Tuning a minibinder against a family I36 peptidase inhibitor

The target is a peptidase inhibitor of family I36 from Streptosporangiales.

Target sequence: MRIGRLAAYATASLIAGASVFWAAPAQAAWESCPSGYGCFYRLHYGNNSSGHFQFAGDNGNWNVYGVTGEDSSAYDNGTSSLYLNIYDYNGHAKYCMTRTHKLGWVGNMGGSNFWSTSRNTTCNVDGL

Starting binder: SSEALLLALDRAVNIIKEIVEDGKISYEEALERIDKIPLPPEFKEKLKEALELLHNAGNNTDKKKEAHEILESLFQYAEQQQ

The predicted pose of the binder on its target:
């Protein structure tokens, strides 16, 4: 038997039809982002040492979960062709991700996210 | 530990942000602050390489991409040190 340590940590509560899930500390880096989710990390380059939050659906107000401005890096691990659009807490476009896009550095200004057929801005942010 | 190394790398990225995004510190001050972080010498060397690329990039997207690749590789390596 290989492992006897306690298995998992909880991060955030589920919401019907759109969900915020915790990431287990043993799933480091970008791999902690489950398929079908947009993930937002409190540290840069997917560093999960201070955790992340994640949404499978739209979230028009990150304040509801206390995560406004806690996005230092982000990963679109979605399963669709929709853009993942992030806006700040004043409704201004901040960044956009396409499927598989990893942004190592996004500036801690996020306040909402929407999956859309239209991008809110250029999705070419190279993590700077 | 791996967690300590990852947190130290994140501190270094925040120093780089302070010069690149808002010019709050000089290039020389950024180098000094990176040197003071408890990181292996080879990590500091790569962090300074990324800093130089970003400091000199202006609108050069190739230099920005190169810097991001360096930084991401450091985090990936640190993740694997568990």
């Amino acid at each position: 038997m290989r492992i006897g340590r306690l298995a998992a940590y909880a991060t955030a509560s589920l919401i019907a039809g759109a969900s915020v899930f915790w990431a287990a500390p043993a799933q480091a880096a970008w791999e902690s982002c489950p398929s079908g989710y947009g993930c937002f990390y409190r540290l840069h380059y997917g560093n999960n040492s201070s955790g992340h939050f994640q949404f499978a659906g739209d979230n028009g107000n990150w304040n509801v979960y206390g995560v406004t401005g806690e996005d230092s890096s982000a990963y679109d691990n979605g399963t669709s062709s929709l853009y993942l659009n992030i806006y700040d807490y004043n409704g201004h476009a901040k960044y956009c991700m396409t499927r598989t896009h990893k942004l190592g550095w996004v500036g801690n200004m996020g306040g909402s996210n929407f999956w859309s057929t239209s991008r809110n801005t250029t999705c070419n942010v190279d993590g700077l | 530990s791996s967690e300590a190394l990852l947190l130290a790398l994140d501190r270094a990225v925040n120093i780089i942000k302070e010069i690149v995004e808002d010019g709050k510190i000089s290039y020389e001050e950024a180098l000094e602050r990176i040197d003071k972080i408890p990181l292996p010498p080879e990590f500091k060397e790569k962090l300074k390489e990324a800093l130089e690329l970003l400091h000199n990039a202006g609108n050069n997207t190739d230099k920005k991409k190169e810097a991001h690749e360096i930084l991401e590789s450091l985090f990936q390596y640190a993740e694997q040190q568990q």

All structures and effects described here come from computation, and none has been measured in an experiment.

What happens when the first step changes binder leucine 6 to asparagine? This helix 1 leucine rests on target Asn47 and hydrogen bonds to it through its backbone.

Prediction: The mutation is predicted to strengthen binding. The binder shifts, and Asn6 hydrogen bonds to target Asn47 and Ser49, suggesting that an amide suits this polar loop. This design becomes the parent, the best so far and the basis for further mutations.

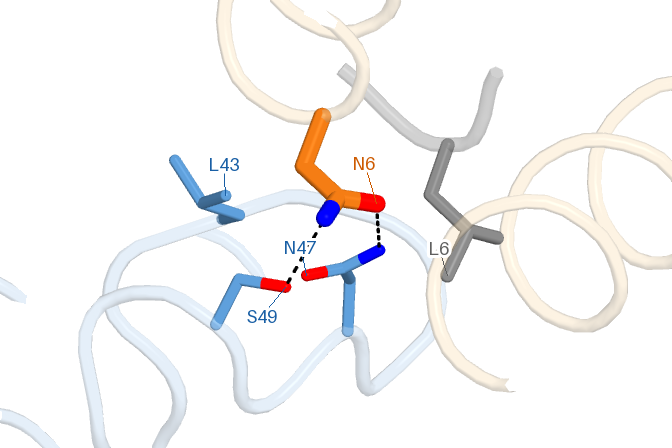
Leucine 6 (gray) to asparagine (orange), with target Leu43, Asn47 and Ser49 in blue. Only one of the repeated predictions is pictured each time, with dashes for its possible hydrogen bonds; a bond that most other predictions lack is treated as absent in the text.

What about lysine 64 to threonine with glutamate 79 to proline, both in helix 4? The lysine grazes target Leu128, while the glutamate contacts target Asn47 and hydrogen bonds to the Asn48 backbone.

Prediction: Binding is predicted to weaken greatly, and no reliable bound arrangement emerges. Proline may disrupt the helix, though the pair's effects cannot be separated.

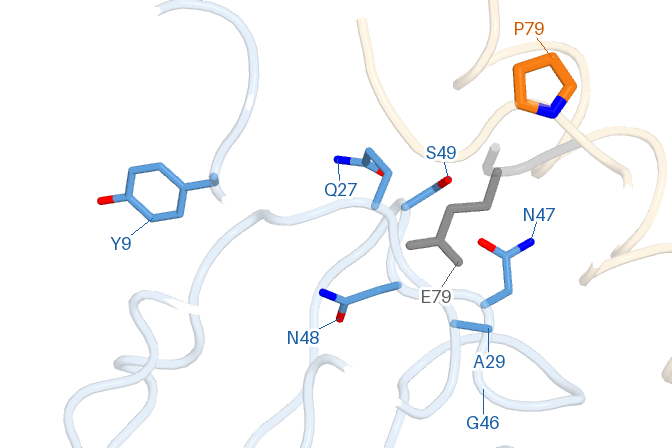
Glutamate 79 to proline, near target Ala29, Asn47 and Asn48.

How does phenylalanine 75 to proline fare? This helix 4 residue lies against target His44, Tyr45 and Asn47, and its backbone hydrogen bonds to Asn47.

Prediction: Much weaker binding is expected. Pro75 reaches only target Asn47, so the mutation probably costs both packing and helix regularity.

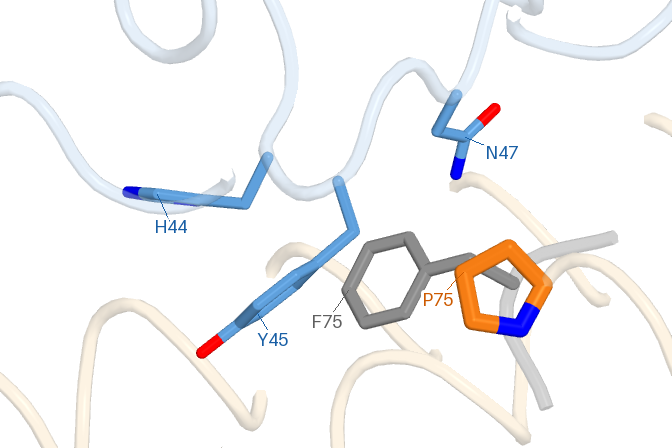
Phenylalanine 75 to proline, beside target His44, Tyr45 and Asn47.

What follows from changing leucine 71 to aspartate, where helix 4 meets target Tyr45?

Prediction: This is predicted to weaken binding sharply, leaving the binder's placement uncertain. Burying a charge against an aromatic ring is the likely penalty.

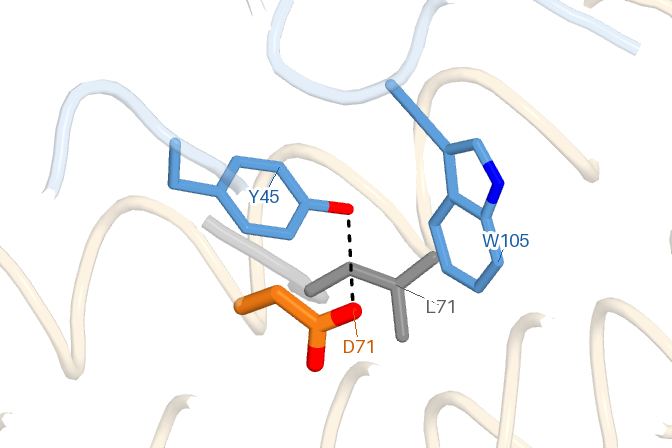
Leucine 71 to aspartate, with target Tyr45 and Trp105.

What if one step combines leucine 54 to glutamate, glutamine 76 to lysine and glutamate 79 to lysine? The leucine, in helix 3, touches target Trp105. In helix 4, the glutamine skims target Ala29 and Trp30, and the glutamate meets Asn47 and Asn48.

Prediction: Modelled binding weakens greatly, with no dependable complex to inspect. A charge beside target Trp105 could contribute, as could the new lysines.

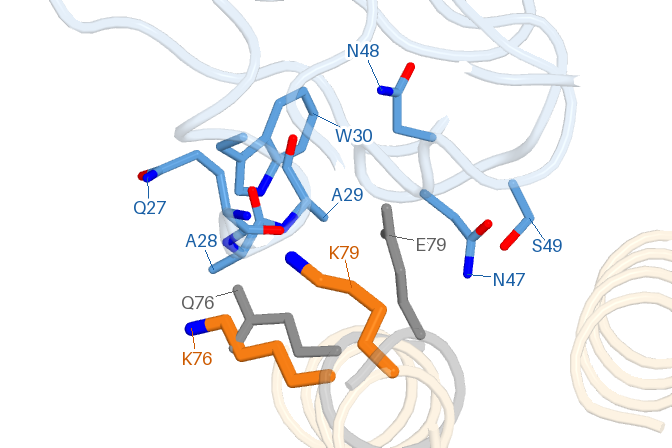
Glutamate 79 to lysine and glutamine 76 to lysine, overlaid on the parent's pose near target Ala29, Trp30 and Asn48.

How do the shorter side chains of leucine 54 to alanine and glutamate 79 to aspartate compare, at those same contacts with target Trp105, Asn47 and Asn48?

Prediction: Together they are predicted to weaken binding severely. The binder moves, Ala54 only brushes target Leu128, and Asp79 turns to target Ala28 and the Ala29 backbone. Both may be too short for their former partners.

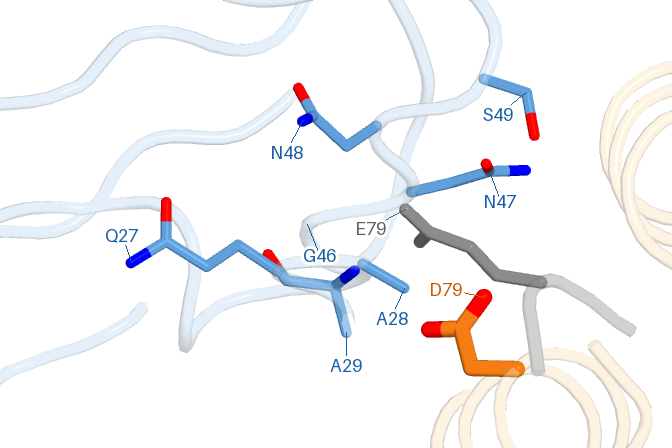
Glutamate 79 to aspartate, among target Ala28, Ala29, Asn47 and Asn48.

What does glutamate 21 to phenylalanine do? This helix 1 glutamate leans on target Trp105 and hydrogen bonds to it.

Prediction: Computed binding is about unchanged, and the parent stays. Phe21 touches target Trp105 and Leu128, so added packing may offset the lost hydrogen bond.

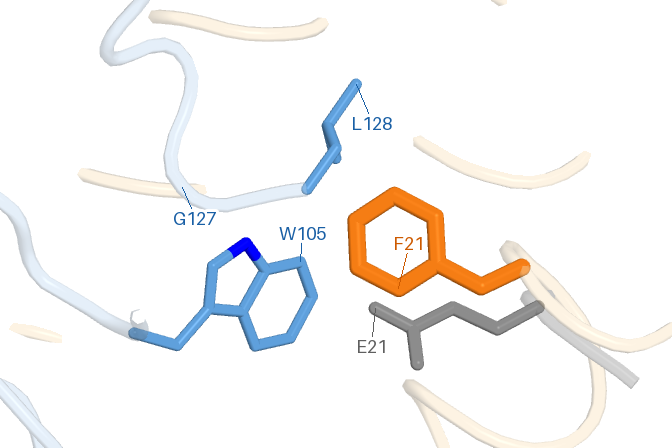
Glutamate 21 to phenylalanine, beside target Trp105 and Leu128.

And aspartate 10 to threonine, also in helix 1? The aspartate sits against target Leu43 and His44, hydrogen bonding to the histidine's backbone and side chain.

Prediction: A large loss of binding is predicted. Thr10 makes only glancing contact with target Leu43, and binder Lys17 also loses a hydrogen bond to target His44. A hydroxyl apparently cannot replace the carboxylate here.

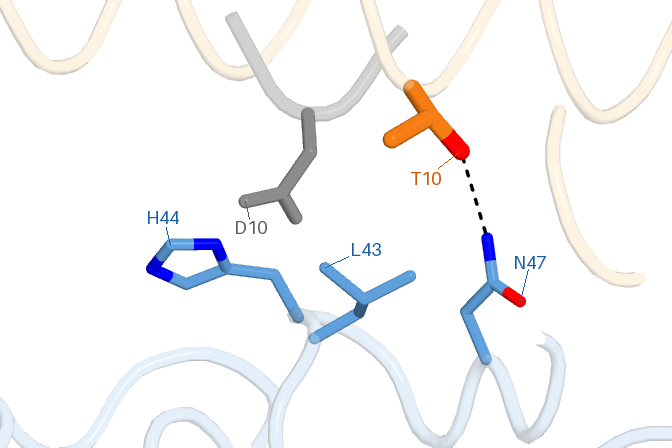
Aspartate 10 to threonine, with target Leu43 and His44.

What comes of glutamate 79 to tyrosine, which puts a ring where the acid meets target Asn47 and Asn48?

Prediction: Binding is predicted to weaken markedly. Tyr79 settles on target Ala29, the binder shifts, and its Asn6 loses the hydrogen bond to target Asn47. The bulky ring may displace contacts well beyond its own.

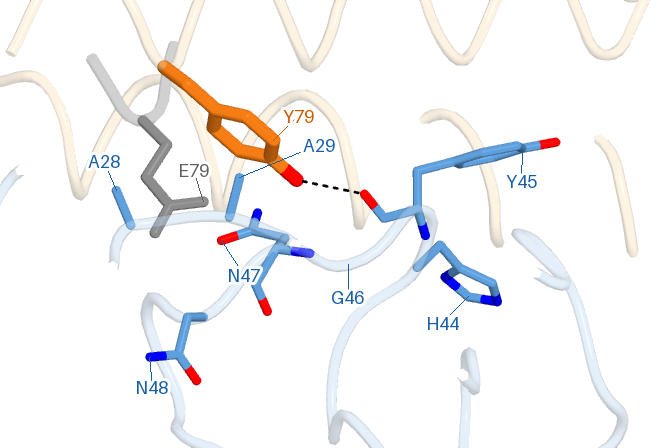
Glutamate 79 to tyrosine, near target Ala29, Asn47 and Asn48.

How about glutamate 72 to lysine with glutamate 79 to aspartate? In helix 4, Glu72 hydrogen bonds to target Trp30 and rests on Tyr45, while binder Glu79 holds target Asn47 and Asn48.

Prediction: Expected binding is far weaker, and the binder finds no convincing position. Lysine cannot accept a hydrogen bond from tryptophan, which may be part of the cause.

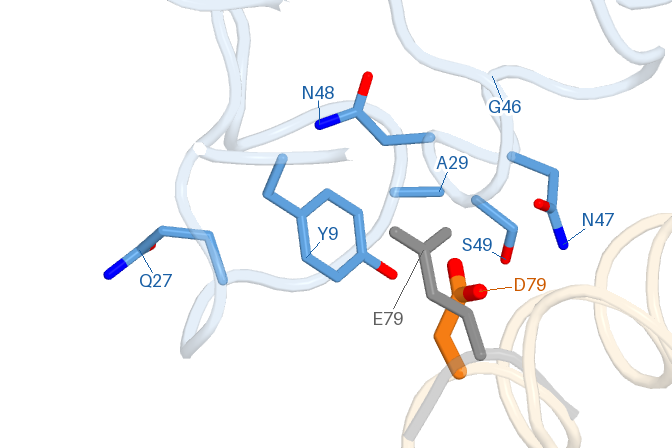
Glutamate 79 to aspartate, overlaid on the parent's pose near target Asn47 and Asn48.

What is the effect of asparagine 14 to aspartate, at a helix 1 position that just reaches target His44?

Prediction: It is predicted to strengthen binding, and Asp14 joins the parent. The contact remains marginal and does not explain the gain, though a negative charge near the histidine might help.

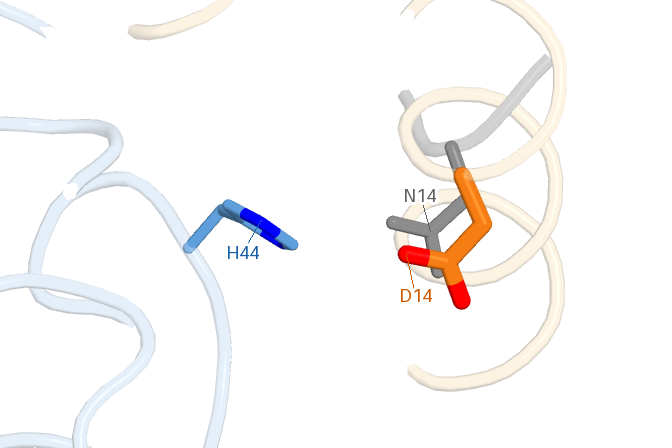
Asparagine 14 to aspartate, next to target His44.

What happens with lysine 17 to arginine in helix 1 and leucine 54 to phenylalanine in helix 3? Both old residues touch target Trp105, and the lysine also hydrogen bonds to target His44.

Prediction: Stronger binding is predicted, so both mutations are carried forward. Each new residue meets Trp105, although the bond to His44 goes, and binder His68 gains contact with target Leu128. Flat side chains may cover the tryptophan better, but neither can be credited alone.

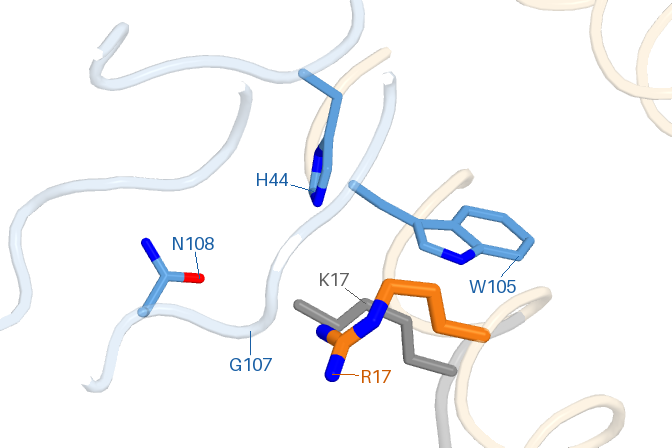
Lysine 17 to arginine, with target His44 and Trp105.

What does glutamate 79 to lysine do by itself? In this parent, the glutamate contacts target Ala28, Asn47 and Asn48 and hydrogen bonds to the backbones of Ala29 and Asn48.

Prediction: The mutation is predicted to weaken binding greatly. Lys79 forms a salt bridge with target Glu31 and bonds to the Gln27 backbone, while binder Phe75 loses its backbone bond to target Asn47. The new partners seem not to repay leaving the Asn47 loop.

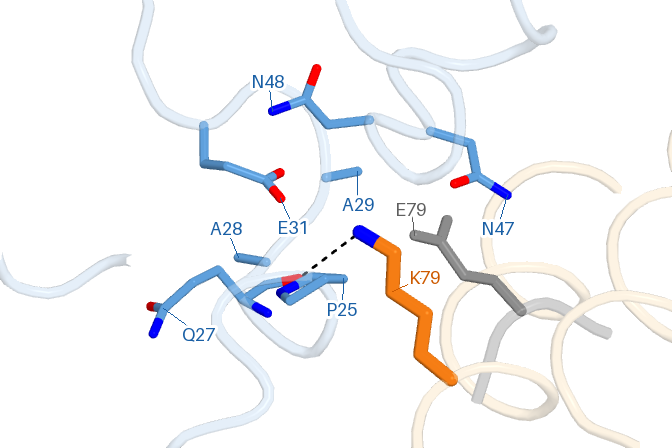
Glutamate 79 to lysine, among target Gln27, Glu31, Asn47 and Asn48.

How does helix 1 respond to aspartate 14 to glutamine plus isoleucine 16 to leucine? The aspartate grazes target His44, and the isoleucine lies on target Trp105.

Prediction: Computed binding falls steeply. Gln14 has no lasting contact, while Leu16 still meets Trp105. The lost charge or altered branching may matter, but the contacts hardly explain so large a drop.

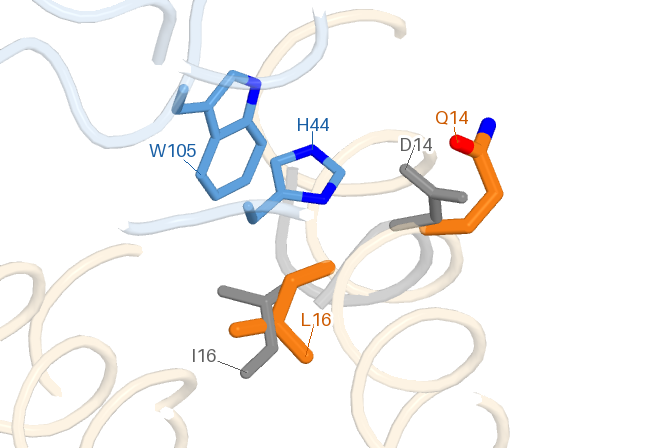
Isoleucine 16 to leucine and aspartate 14 to glutamine, with target His44 and Trp105.

What if phenylalanine 54 to leucine accompanies glutamate 72 to tryptophan? The phenylalanine touches target Trp105, and the glutamate bonds to target Trp30 while resting on Tyr45.

Prediction: This step is predicted to weaken binding substantially. Leu54 scarcely reaches Trp105, and Trp72 touches Trp30 without a hydrogen bond. Binder Phe75 and Glu79 also lose interactions with the target's Asn47 loop, so the large ring may be unseating helix 4.

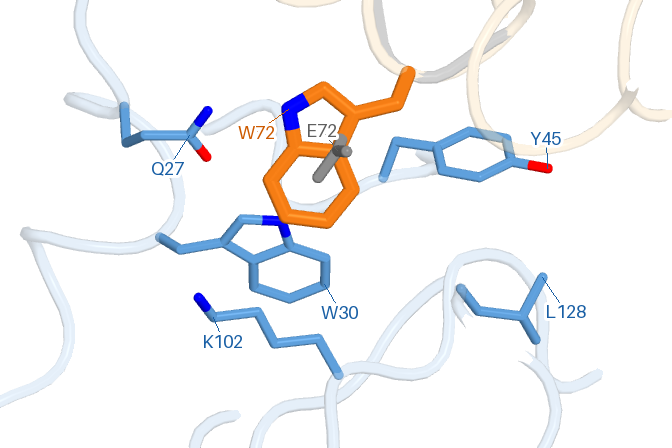
Glutamate 72 to tryptophan near target Trp30 and Tyr45, with the parent overlaid on the new pose.

What results from threonine 61 to lysine, glutamine 76 to isoleucine and glutamate 79 to lysine, all in helix 4? The threonine has no regular partner, the glutamine skims target Ala29 and Trp30, and the glutamate links the target's Ala28 and Asn47 loops.

Prediction: Far weaker binding is expected. Lys61 makes no stable contact, Ile76 brushes target Ala29, and Lys79 again pairs with target Glu31. Since Lys79 alone is predicted to be costly, it could account for the loss.

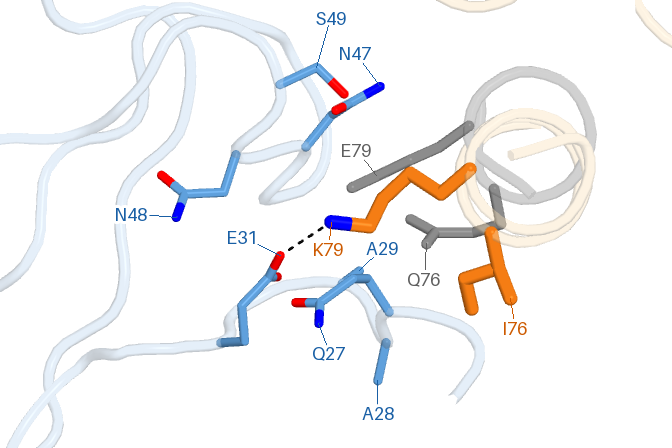
Glutamate 79 to lysine and glutamine 76 to isoleucine, near target Gln27, Ala29 and Glu31.

What about leucine 7 to tyrosine, phenylalanine 75 to glutamate and glutamate 79 to alanine? The helix 1 leucine grazes target Leu43 and Ser50, the phenylalanine covers target His44, Tyr45 and Asn47, and the glutamate links the same loops as before.

Prediction: The combination is predicted to strengthen binding and becomes the parent. Tyr7 has no persistent contact. Glu75 keeps the ring's partners and hydrogen bonds to target Asn47 through its side chain, while Ala79 fits against target Ala28 and Asn47. The new acid may make the one at 79 dispensable, though no mutation is tested separately.

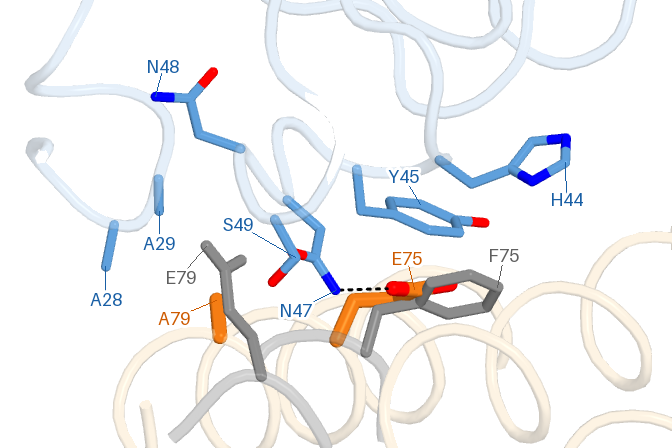
Glutamate 79 to alanine and phenylalanine 75 to glutamate, with target Ala28, His44, Tyr45 and Asn47.

How does glutamine 76 to tryptophan fare, now that this helix 4 glutamine hydrogen bonds to the backbone of target Tyr45?

Prediction: Binding is predicted to weaken. Trp76 lies on target Ala29 instead, and binder Ala79 loses touch with target Asn47. The new packing seems a poor trade for the hydrogen bond.

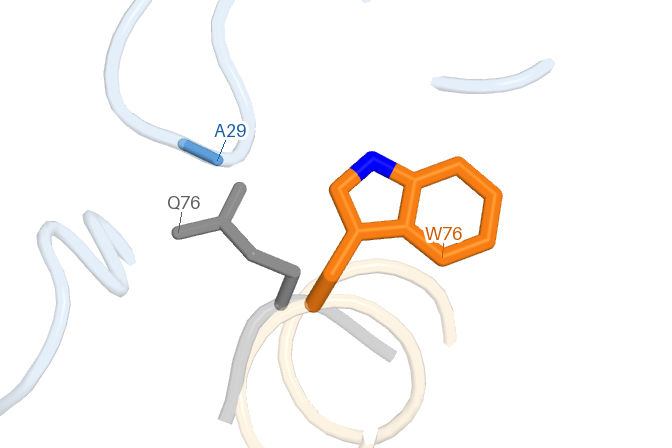
Glutamine 76 to tryptophan beside target Ala29, with the parent overlaid on the new pose.

What follows from asparagine 6 to isoleucine with glutamine 76 to proline? The asparagine hydrogen bonds to target Asn47 and Ser49, and the glutamine to the target's Tyr45 backbone.

Prediction: The pair is predicted to weaken binding. The binder shifts, Ile6 only skims Asn47, and Pro76 has no consistent partner. Binder Tyr7 gains a hydrogen bond to target Ser50, apparently too little to replace those of the amides.

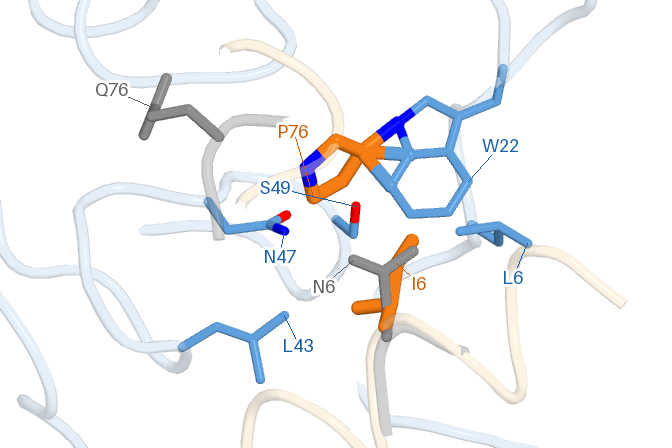
Asparagine 6 to isoleucine and glutamine 76 to proline, with target Leu43, Asn47 and Ser49 and the parent overlaid on the new pose.

The best design overall carries Asn6, Tyr7, Asp14, Arg17, Phe54, Glu75 and Ala79. Its interface is modelled with confidence, and it is predicted to bind far more strongly than the starting binder.

Final binder: SSEALNYALDRAVDIIREIVEDGKISYEEALERIDKIPLPPEFKEKLKEALELFHNAGNNTDKKKEAHEILESLEQYAAQQQ

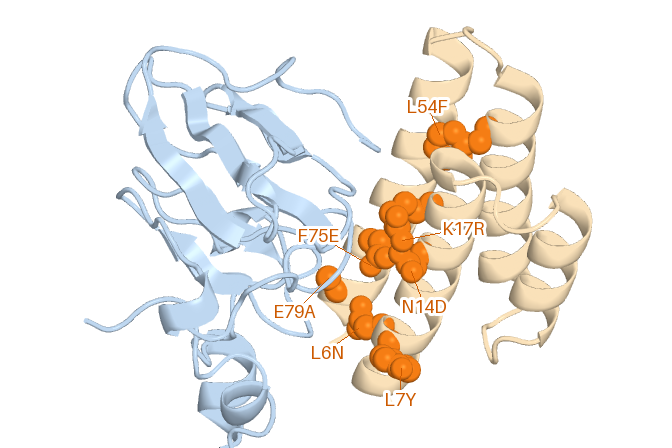
The final complex, with the target pale blue, the binder pale orange and side chains that differ from the start as orange spheres.

What, then, does this target want? Along its loop from Leu43 to Ser49, the predictions favor hydrogen-bonding partners on the binder: Asn6 for target Asn47 and Ser49, and Asp10 for target His44, with Asp14 nearby. On helix 4, they favor Glu72 for target Trp30, Gln76 for the target's Tyr45 backbone, and Glu75 together with a small Ala79 for target Asn47.

Around target Tyr45 and Trp105, the predictions favor nonpolar or flat side chains. Binder Leu71 touches both rings, and Arg17 and Phe54, favored as a pair, join Ile16 on the tryptophan. Binder Val13, Val20 and His68 also line this patch, but are never varied.

The predictions argue against proline in helix 4, aspartate at binder position 71, threonine at 10, tryptophan at 76, and lysine or tyrosine at 79. A new salt bridge or ring contact tends not to help when it costs the binder its existing hold on the target's His44 to Ser49 stretch.